Engineer: The target is the bacterial sulfur carrier protein ThiS: MRIQLNGEPRDIPEGRTLLQLLDELELAAGRVAVEHNREVIRRANLGEIALESGDVVELIHFVGGG

The starting design is an 88-residue minibinder: MKKLYEIKEKNKKEIEEILEYAKKKLGKEYIEIYEKLEKLLIKYASKEGESFIRTAIAILIELIQEQEEGSPEDKALLEIHKWARSKQ

The two are predicted to dock like this:
């Protein structure tokens, strides 16, 4: 299926969650702010959000931690 | 460090707008959250490379993570985030 990730199209396997997407990108959940379809997704909920074709995901690195 | 001060002046208007809106939504009851937001916005006001509004959105999301889901302060921060995102 295809999503928009930070404004660019990306093909991902069916059934991925936001947490699995972050793991595939090698991004620690504690180091990114996540929006899904313009909504804030809390870190505790990342594993509960199944991605669908056409979803818009924004990952914003909060670089204060190095 | 002159570059740092130049960036702070550039972002000053956006910081002031965010803080004015946040003051209305948090009120004096949640002054500690307001002060933390202010501190973080100023701390990152000189960050290069991204639009400041994206940095501010990330700061808001970090503060939201610290709040109990569904609390009044959570709802206020989510409104501030929605307002800030509309500036994008």
């Amino acid at each position: 299926m295809r999503i928009q990730l930070n404004g660019e199209p990306r093909d991902i396997p069916e059934g991925r969650t936001l947490l699995q997407l972050l793991d595939e990108l090698e991004l620690a959940a504690g180091r990114v702010a996540v929006e899904h379809n313009r909504e804030v997704i809390r870190r505790a909920n990342l594993g509960e959000i199944a991605l669908e074709s056409g979803d818009v995901v924004e990952l914003i690195h909060f670089v204060g931690g190095g | 460090m002159k570059k740092l001060y130049e960036i702070k002046e550039k972002n000053k208007k956006e910081i002031e707008e965010i803080l004015e809106y946040a003051k209305k939504k948090l009120g004096k009851e949640y002054i500690e959250i307001y002060e933390k937001l202010e501190k973080l916005l100023i701390k990152y006001a000189s960050k290069e490379g991204e639009s400041f509004i994206r940095t501010a959105i990330a700061i808001l999301i970090e503060l939201i993570q610290e709040q109990e889901e569904g609390s009044p302060e959570d709802k206020a921060l989510l409104e501030i985030h929605k307002w800030a995102r509309s500036k994008q």

How does it sit?

Analyst: Its third helix lies across the target's strands. Binder I57, A58 and I61 meet target I60, A33, E35 and V40, with salt bridges from binder R54 to target E58 and binder E62 to target R43. The fourth helix reaches target E35, R38, V40 and R42, while binder Y44, on the second, rests against the target's tail. All structures and effects here are computed, from comparisons of modelled interfaces, and none is measured.

Engineer: What does the replacement I61M do to the binder?

Analyst: It is predicted to weaken binding. I61 packs against target A33, E35 and V40, and with methionine the model finds no reliable placement for the binder. The compact, branched isoleucine may fit this strand surface better than a longer, flexible chain.

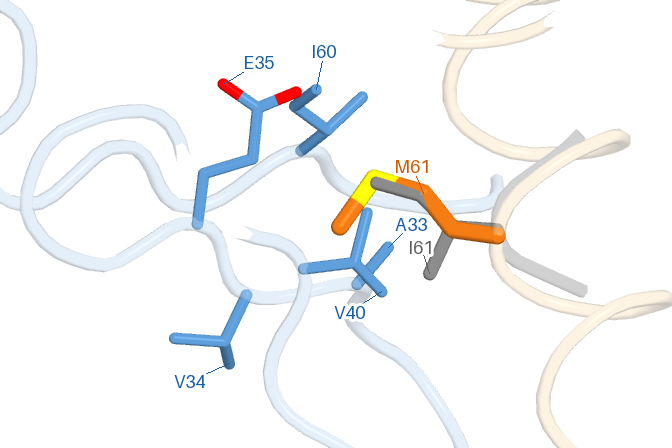
Binder replacement I61M near target A33, E35 and V40, with the old side chain gray, the new one orange and target residues blue. These views use one predicted model apiece and draw its polar contacts as dashes; the description keeps to bonds found in a majority of the models.

Engineer: What about I64W with L78M?

Analyst: That variant is predicted to bind worse. Both original residues touch target V40, and I64 also makes a backbone hydrogen bond to target R42. The new pose is too uncertain to read. Tryptophan could crowd the site, but neither replacement can be blamed separately.

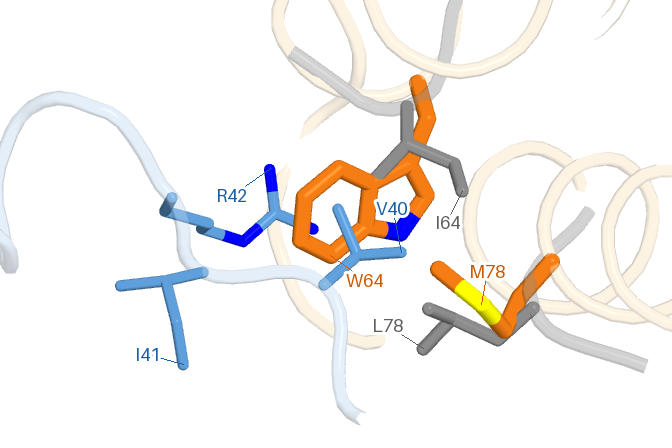
Binder I64W and L78M beside target V40, I41 and R42.

Engineer: And I64A together with R85I?

Analyst: A large predicted loss, again without a dependable pose. Alanine has little of the bulk that I64 lays against target V40, and isoleucine cannot reproduce the salt bridge from R85 to target E35. Either change could be responsible.

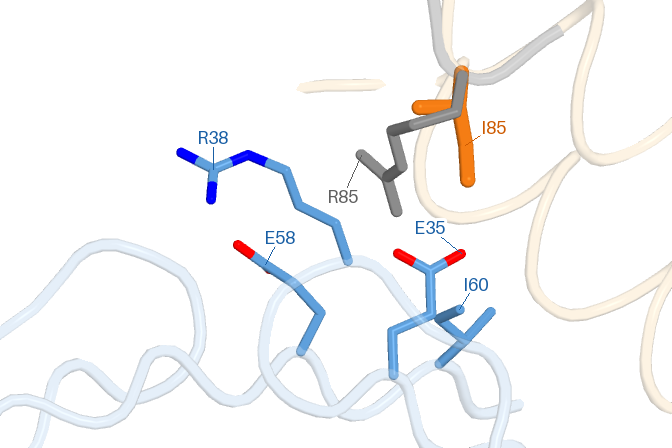
Binder R85I with target E35 and R38.

Engineer: Suppose the binder takes Q65N.

Analyst: The predicted effect is positive, so this becomes the working design. Like glutamine, asparagine packs against target R43 and hydrogen-bonds to its backbone. Elsewhere, binder A58 gains contact with target F62. A shorter amide may hold the same bond with less flexibility while letting the helix settle differently.

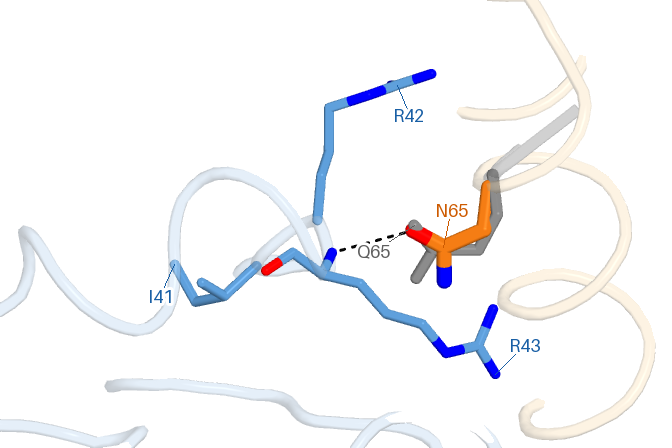
Binder Q65N beside target I41, R42 and R43.

Engineer: How does R85K fare on that design?

Analyst: Predicted binding is about the same, and the replacement is not kept. Lysine preserves the salt bridge to target E35 and adds packing against it, but also comes near the positive charge of target R38. Those effects may offset each other.

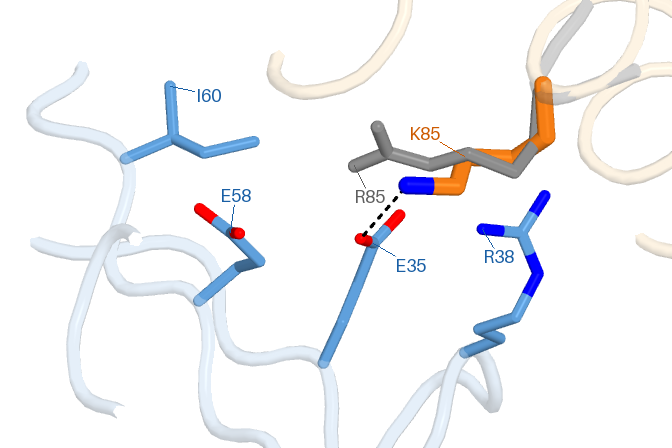
Binder R85K near target E35 and R38.

Engineer: What happens with A58G?

Analyst: The model sees no real change, so the working design stands. Alanine's methyl group touches target I60 and F62, whereas glycine only grazes them and target A33. That small hydrophobic contact appears dispensable.

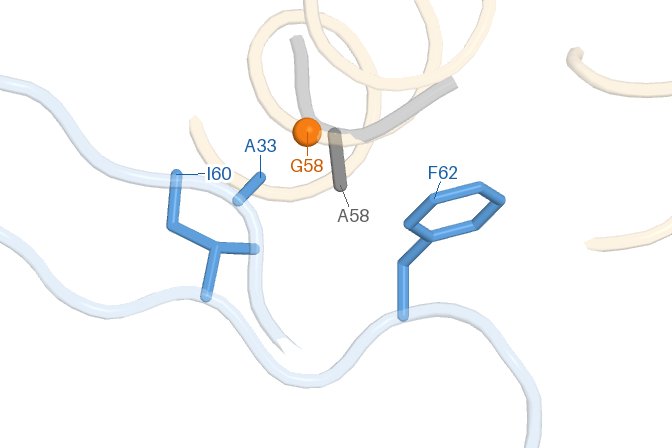
Binder A58G facing target A33, I60 and F62.

Engineer: And A58G combined with D74E?

Analyst: The pair is predicted to strengthen binding, and both enter the working design. G58 again makes only glancing contact. E74 retains aspartate's salt bridge to target R42 and also packs against that arginine, plausibly through its extra methylene. Since A58G alone is neutral, D74E seems to contribute, though it may need the glycine alongside.

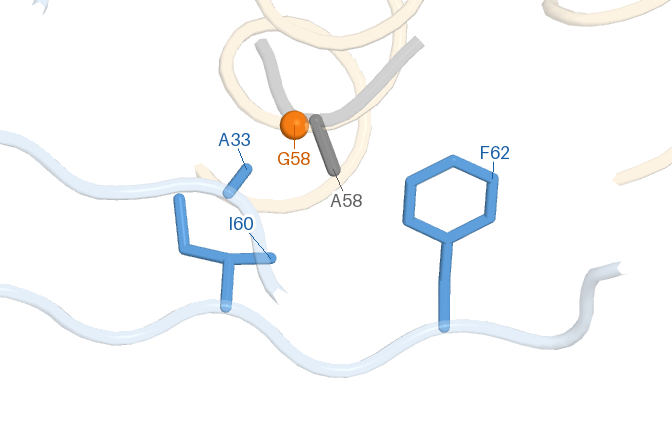
Binder A58G with target A33, I60 and F62.

Engineer: Over on the second helix, what does Y44N do?

Analyst: It leaves predicted binding essentially level and is set aside. In the working design, tyrosine lies against target V63, which asparagine hardly reaches. Binder R85 also loses its proximity to target R38. The aromatic ring does not look essential.

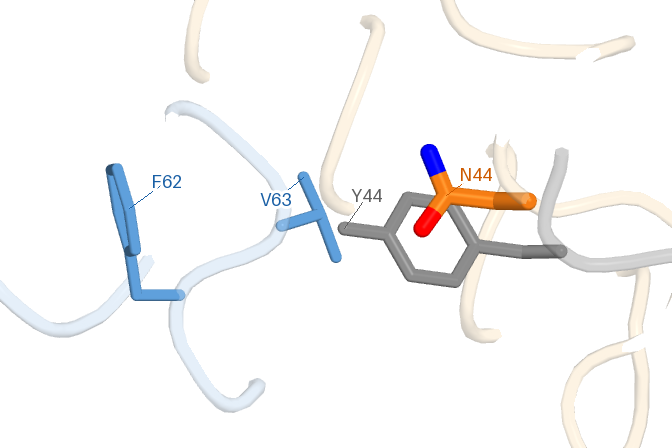
Binder Y44N near target F62 and V63.

Engineer: What if T55S accompanies Y44N?

Analyst: There is still no appreciable predicted difference, and neither is adopted. N44 now has no persistent target contact, and binder position 55 has none as either threonine or serine. R85 again sits clear of target R38. Giving up the tyrosine's contact with target V63 seems to cost little.

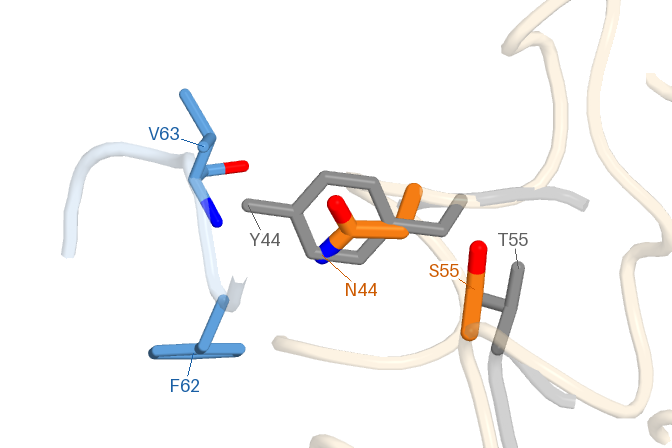
Binder Y44N and T55S, with target F62 and V63.

Engineer: What does R85K do now that G58 and E74 are present?

Analyst: Here it is a predicted gain and joins the working design. Both side chains form a salt bridge with target E35 and sit near target R38, but lysine also packs against E35. In this background arginine already bears the like-charge cost, which may explain why the same replacement was neutral earlier. Binder E74 loses its packing on target R42, so that contact is apparently not required.

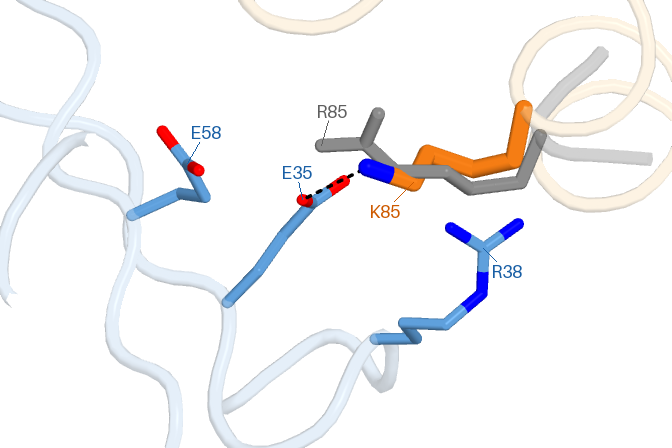
Binder R85K beside target E35, R38 and E58.

Engineer: What comes of R54L with G58L?

Analyst: The variant is far less likely to bind, by the model, and no convincing pose emerges. Binder R54 forms a salt bridge with target E58, hydrogen-bonds to target N6 and the backbone of L59, and packs against target I60. Leucine cannot supply those polar interactions. At binder position 58, it may also be too large for the space by target A33, I60 and F62. The two costs cannot be separated.

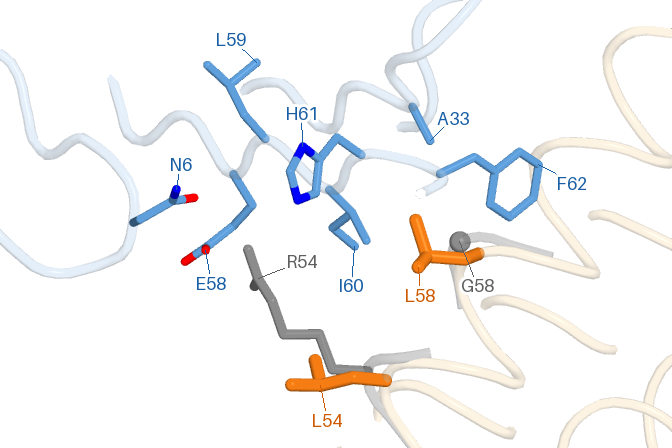
Binder G58L and R54L with target N6, A33, E58, L59, I60 and F62.

Engineer: How about N65S?

Analyst: It is predicted to weaken binding sharply. Asparagine's packing on target R43 and its hydrogen bond to that backbone both disappear, leaving serine just brushing target I41, R42 and R43. Glutamine and asparagine both make the bond, so serine is probably too short.

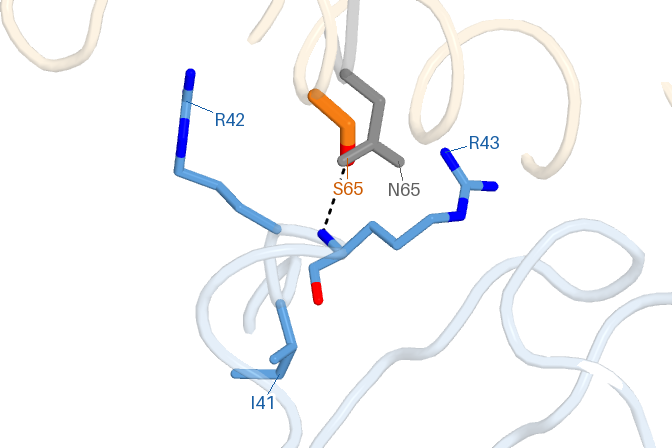
Binder N65S next to target I41, R42 and R43.

Engineer: And L78S, on the fourth helix?

Analyst: The predicted effect is negative. Leucine covers target V40, while serine makes no lasting contact with the target. A small polar group probably leaves that hydrophobic patch less well buried. Binder K85 is no longer close to target R38, but any relief is not enough to compensate.

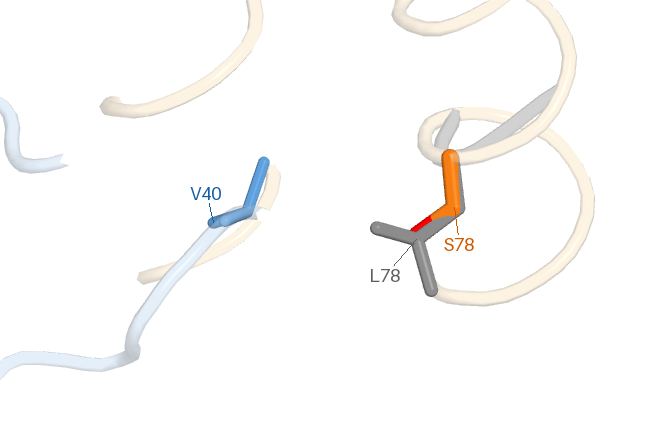
Binder L78S opposite target V40.

Engineer: What about I57V plus G58S?

Analyst: Together they are predicted to bind much worse. I57 packs against target I60, whereas valine only skims it and target E35. Serine does reach I60, more than glycine does, but binder Y44 loses contact with target F62. A hydroxyl against a hydrophobic surface could be costly, as could the shorter valine; this variant does not distinguish them.

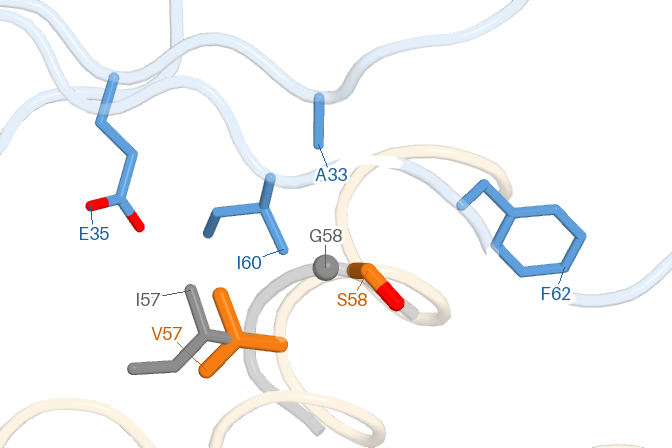
Binder G58S and I57V with target A33, E35, I60 and F62.

Engineer: Suppose E62A comes with a return to arginine, K85R.

Analyst: That is a predicted loss. Binder A62 still touches target F62 but has no charge to pair with target R43. R85 keeps the salt bridge to target E35, while giving up lysine's packing there and its proximity to target R38. Both replacements remove an interaction, so both may contribute.

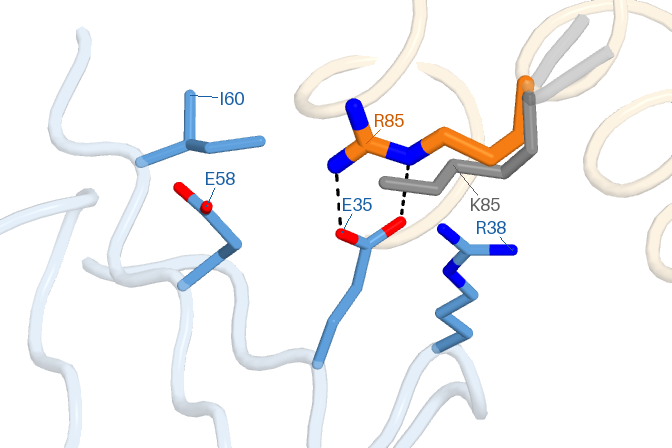
Binder K85R near target E35 and R38.

Engineer: What does the binder pair E38K and Y44N do?

Analyst: Predicted binding hardly moves, and the working design is unchanged. Binder position 38 stays out of regular contact with either charge. Y44 now packs against target F62 and hydrogen-bonds to the backbone of target V63; asparagine exchanges those for packing on V63, apparently an even trade.

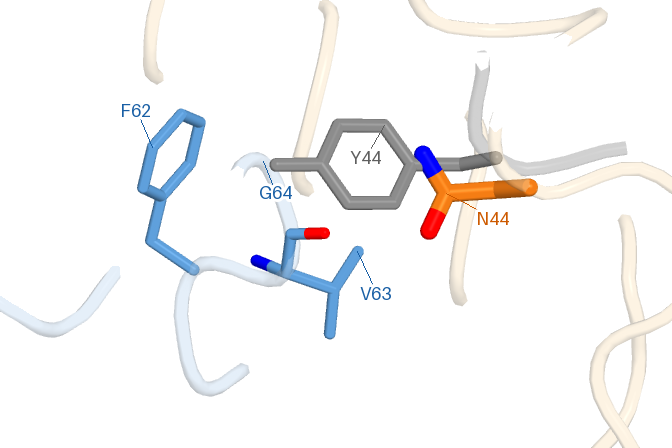
Binder Y44N beside target F62, V63 and G64.

Engineer: And Y44N with E68P?

Analyst: This variant is more likely to bind, by the model, and both replacements are carried forward. N44 gives up tyrosine's contact with target F62, but keeps the backbone hydrogen bond to target V63 and packs against that valine. Binder L40 and K43 gain contacts with target G64 and V63, respectively, while binder I57 loses its packing on target I60.

P68, like the glutamate before it, scarcely touches target R42, so its own contacts explain little. Proline may stiffen the loop and help position the helices. Y44N is neutral in the earlier variants, which suggests a role for proline, but E68P is never seen alone.

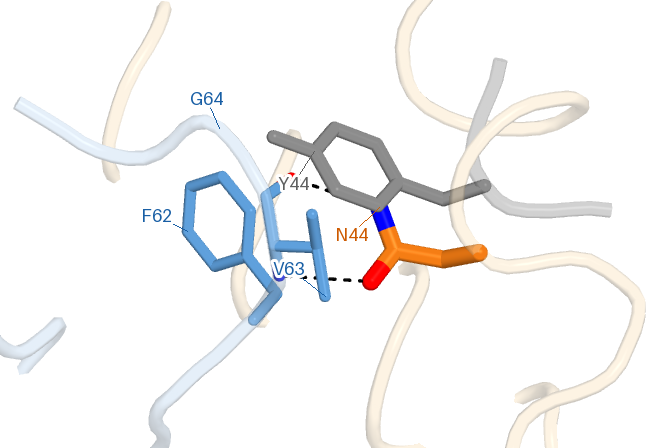
Binder Y44N against target F62, V63 and G64.

Engineer: What is the effect of I64E?

Analyst: The predicted loss is large. Isoleucine packs against target V40 and makes a backbone hydrogen bond to target R42, while glutamate has only marginal contact with either. Binder N65 also loses its hold on target R43, and binder L78 comes off target V40. A charge at this hydrophobic spot seems to unsettle the whole neighborhood, despite the arginine nearby.

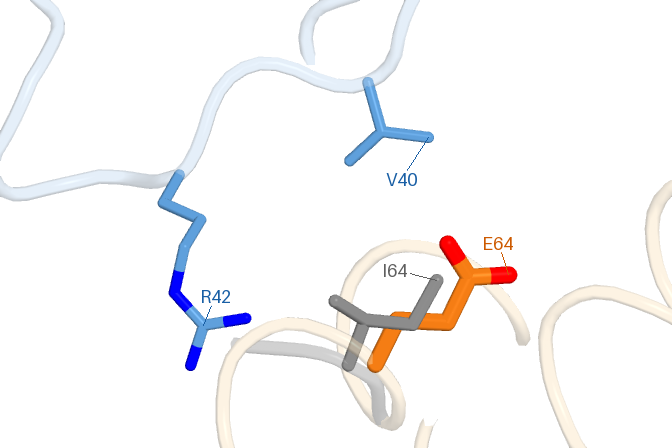
Binder I64E with target V40 and R42.

Engineer: Which design comes out best overall?

Analyst: The one carrying Y44N, A58G, Q65N, E68P, D74E and R85K. It is predicted to bind far better than the start, and its modelled interface is confident.

Its sequence is: MKKLYEIKEKNKKEIEEILEYAKKKLGKEYIEIYEKLEKLLIKNASKEGESFIRTAIGILIELINEQPEGSPEEKALLEIHKWAKSKQ

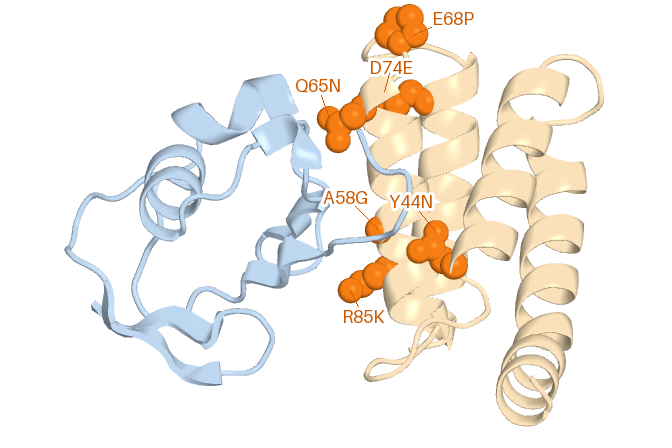
The whole final complex, with the target pale blue, the binder pale orange and side chains that differ from the start as orange spheres.

Engineer: So what does this target want from a binder?

Analyst: The predictions favor aliphatic side chains around target V40, supplied by binder I61, I64 and L78. They also favor an amide at binder position 65, preferably asparagine, to reach the backbone of target R43.

Around that center, the favored design pairs opposite charges: binder R54 with target E58, binder E62 with target R43, binder E74 with target R42, and binder K85 with target E35. Evidence for the arginine and glutamates comes only from combined replacements, and lysine's advantage depends on the background. Binder position 58 tolerates glycine or alanine, and N44 accompanied by loop P68 suits the target's tail.

The predictions argue against methionine at binder position 61, glutamate at 64, and serine at 65 or 78. Combined variants also suggest caution about resizing I64, shortening I57, putting leucine or serine at 58, or stripping away the salt bridges.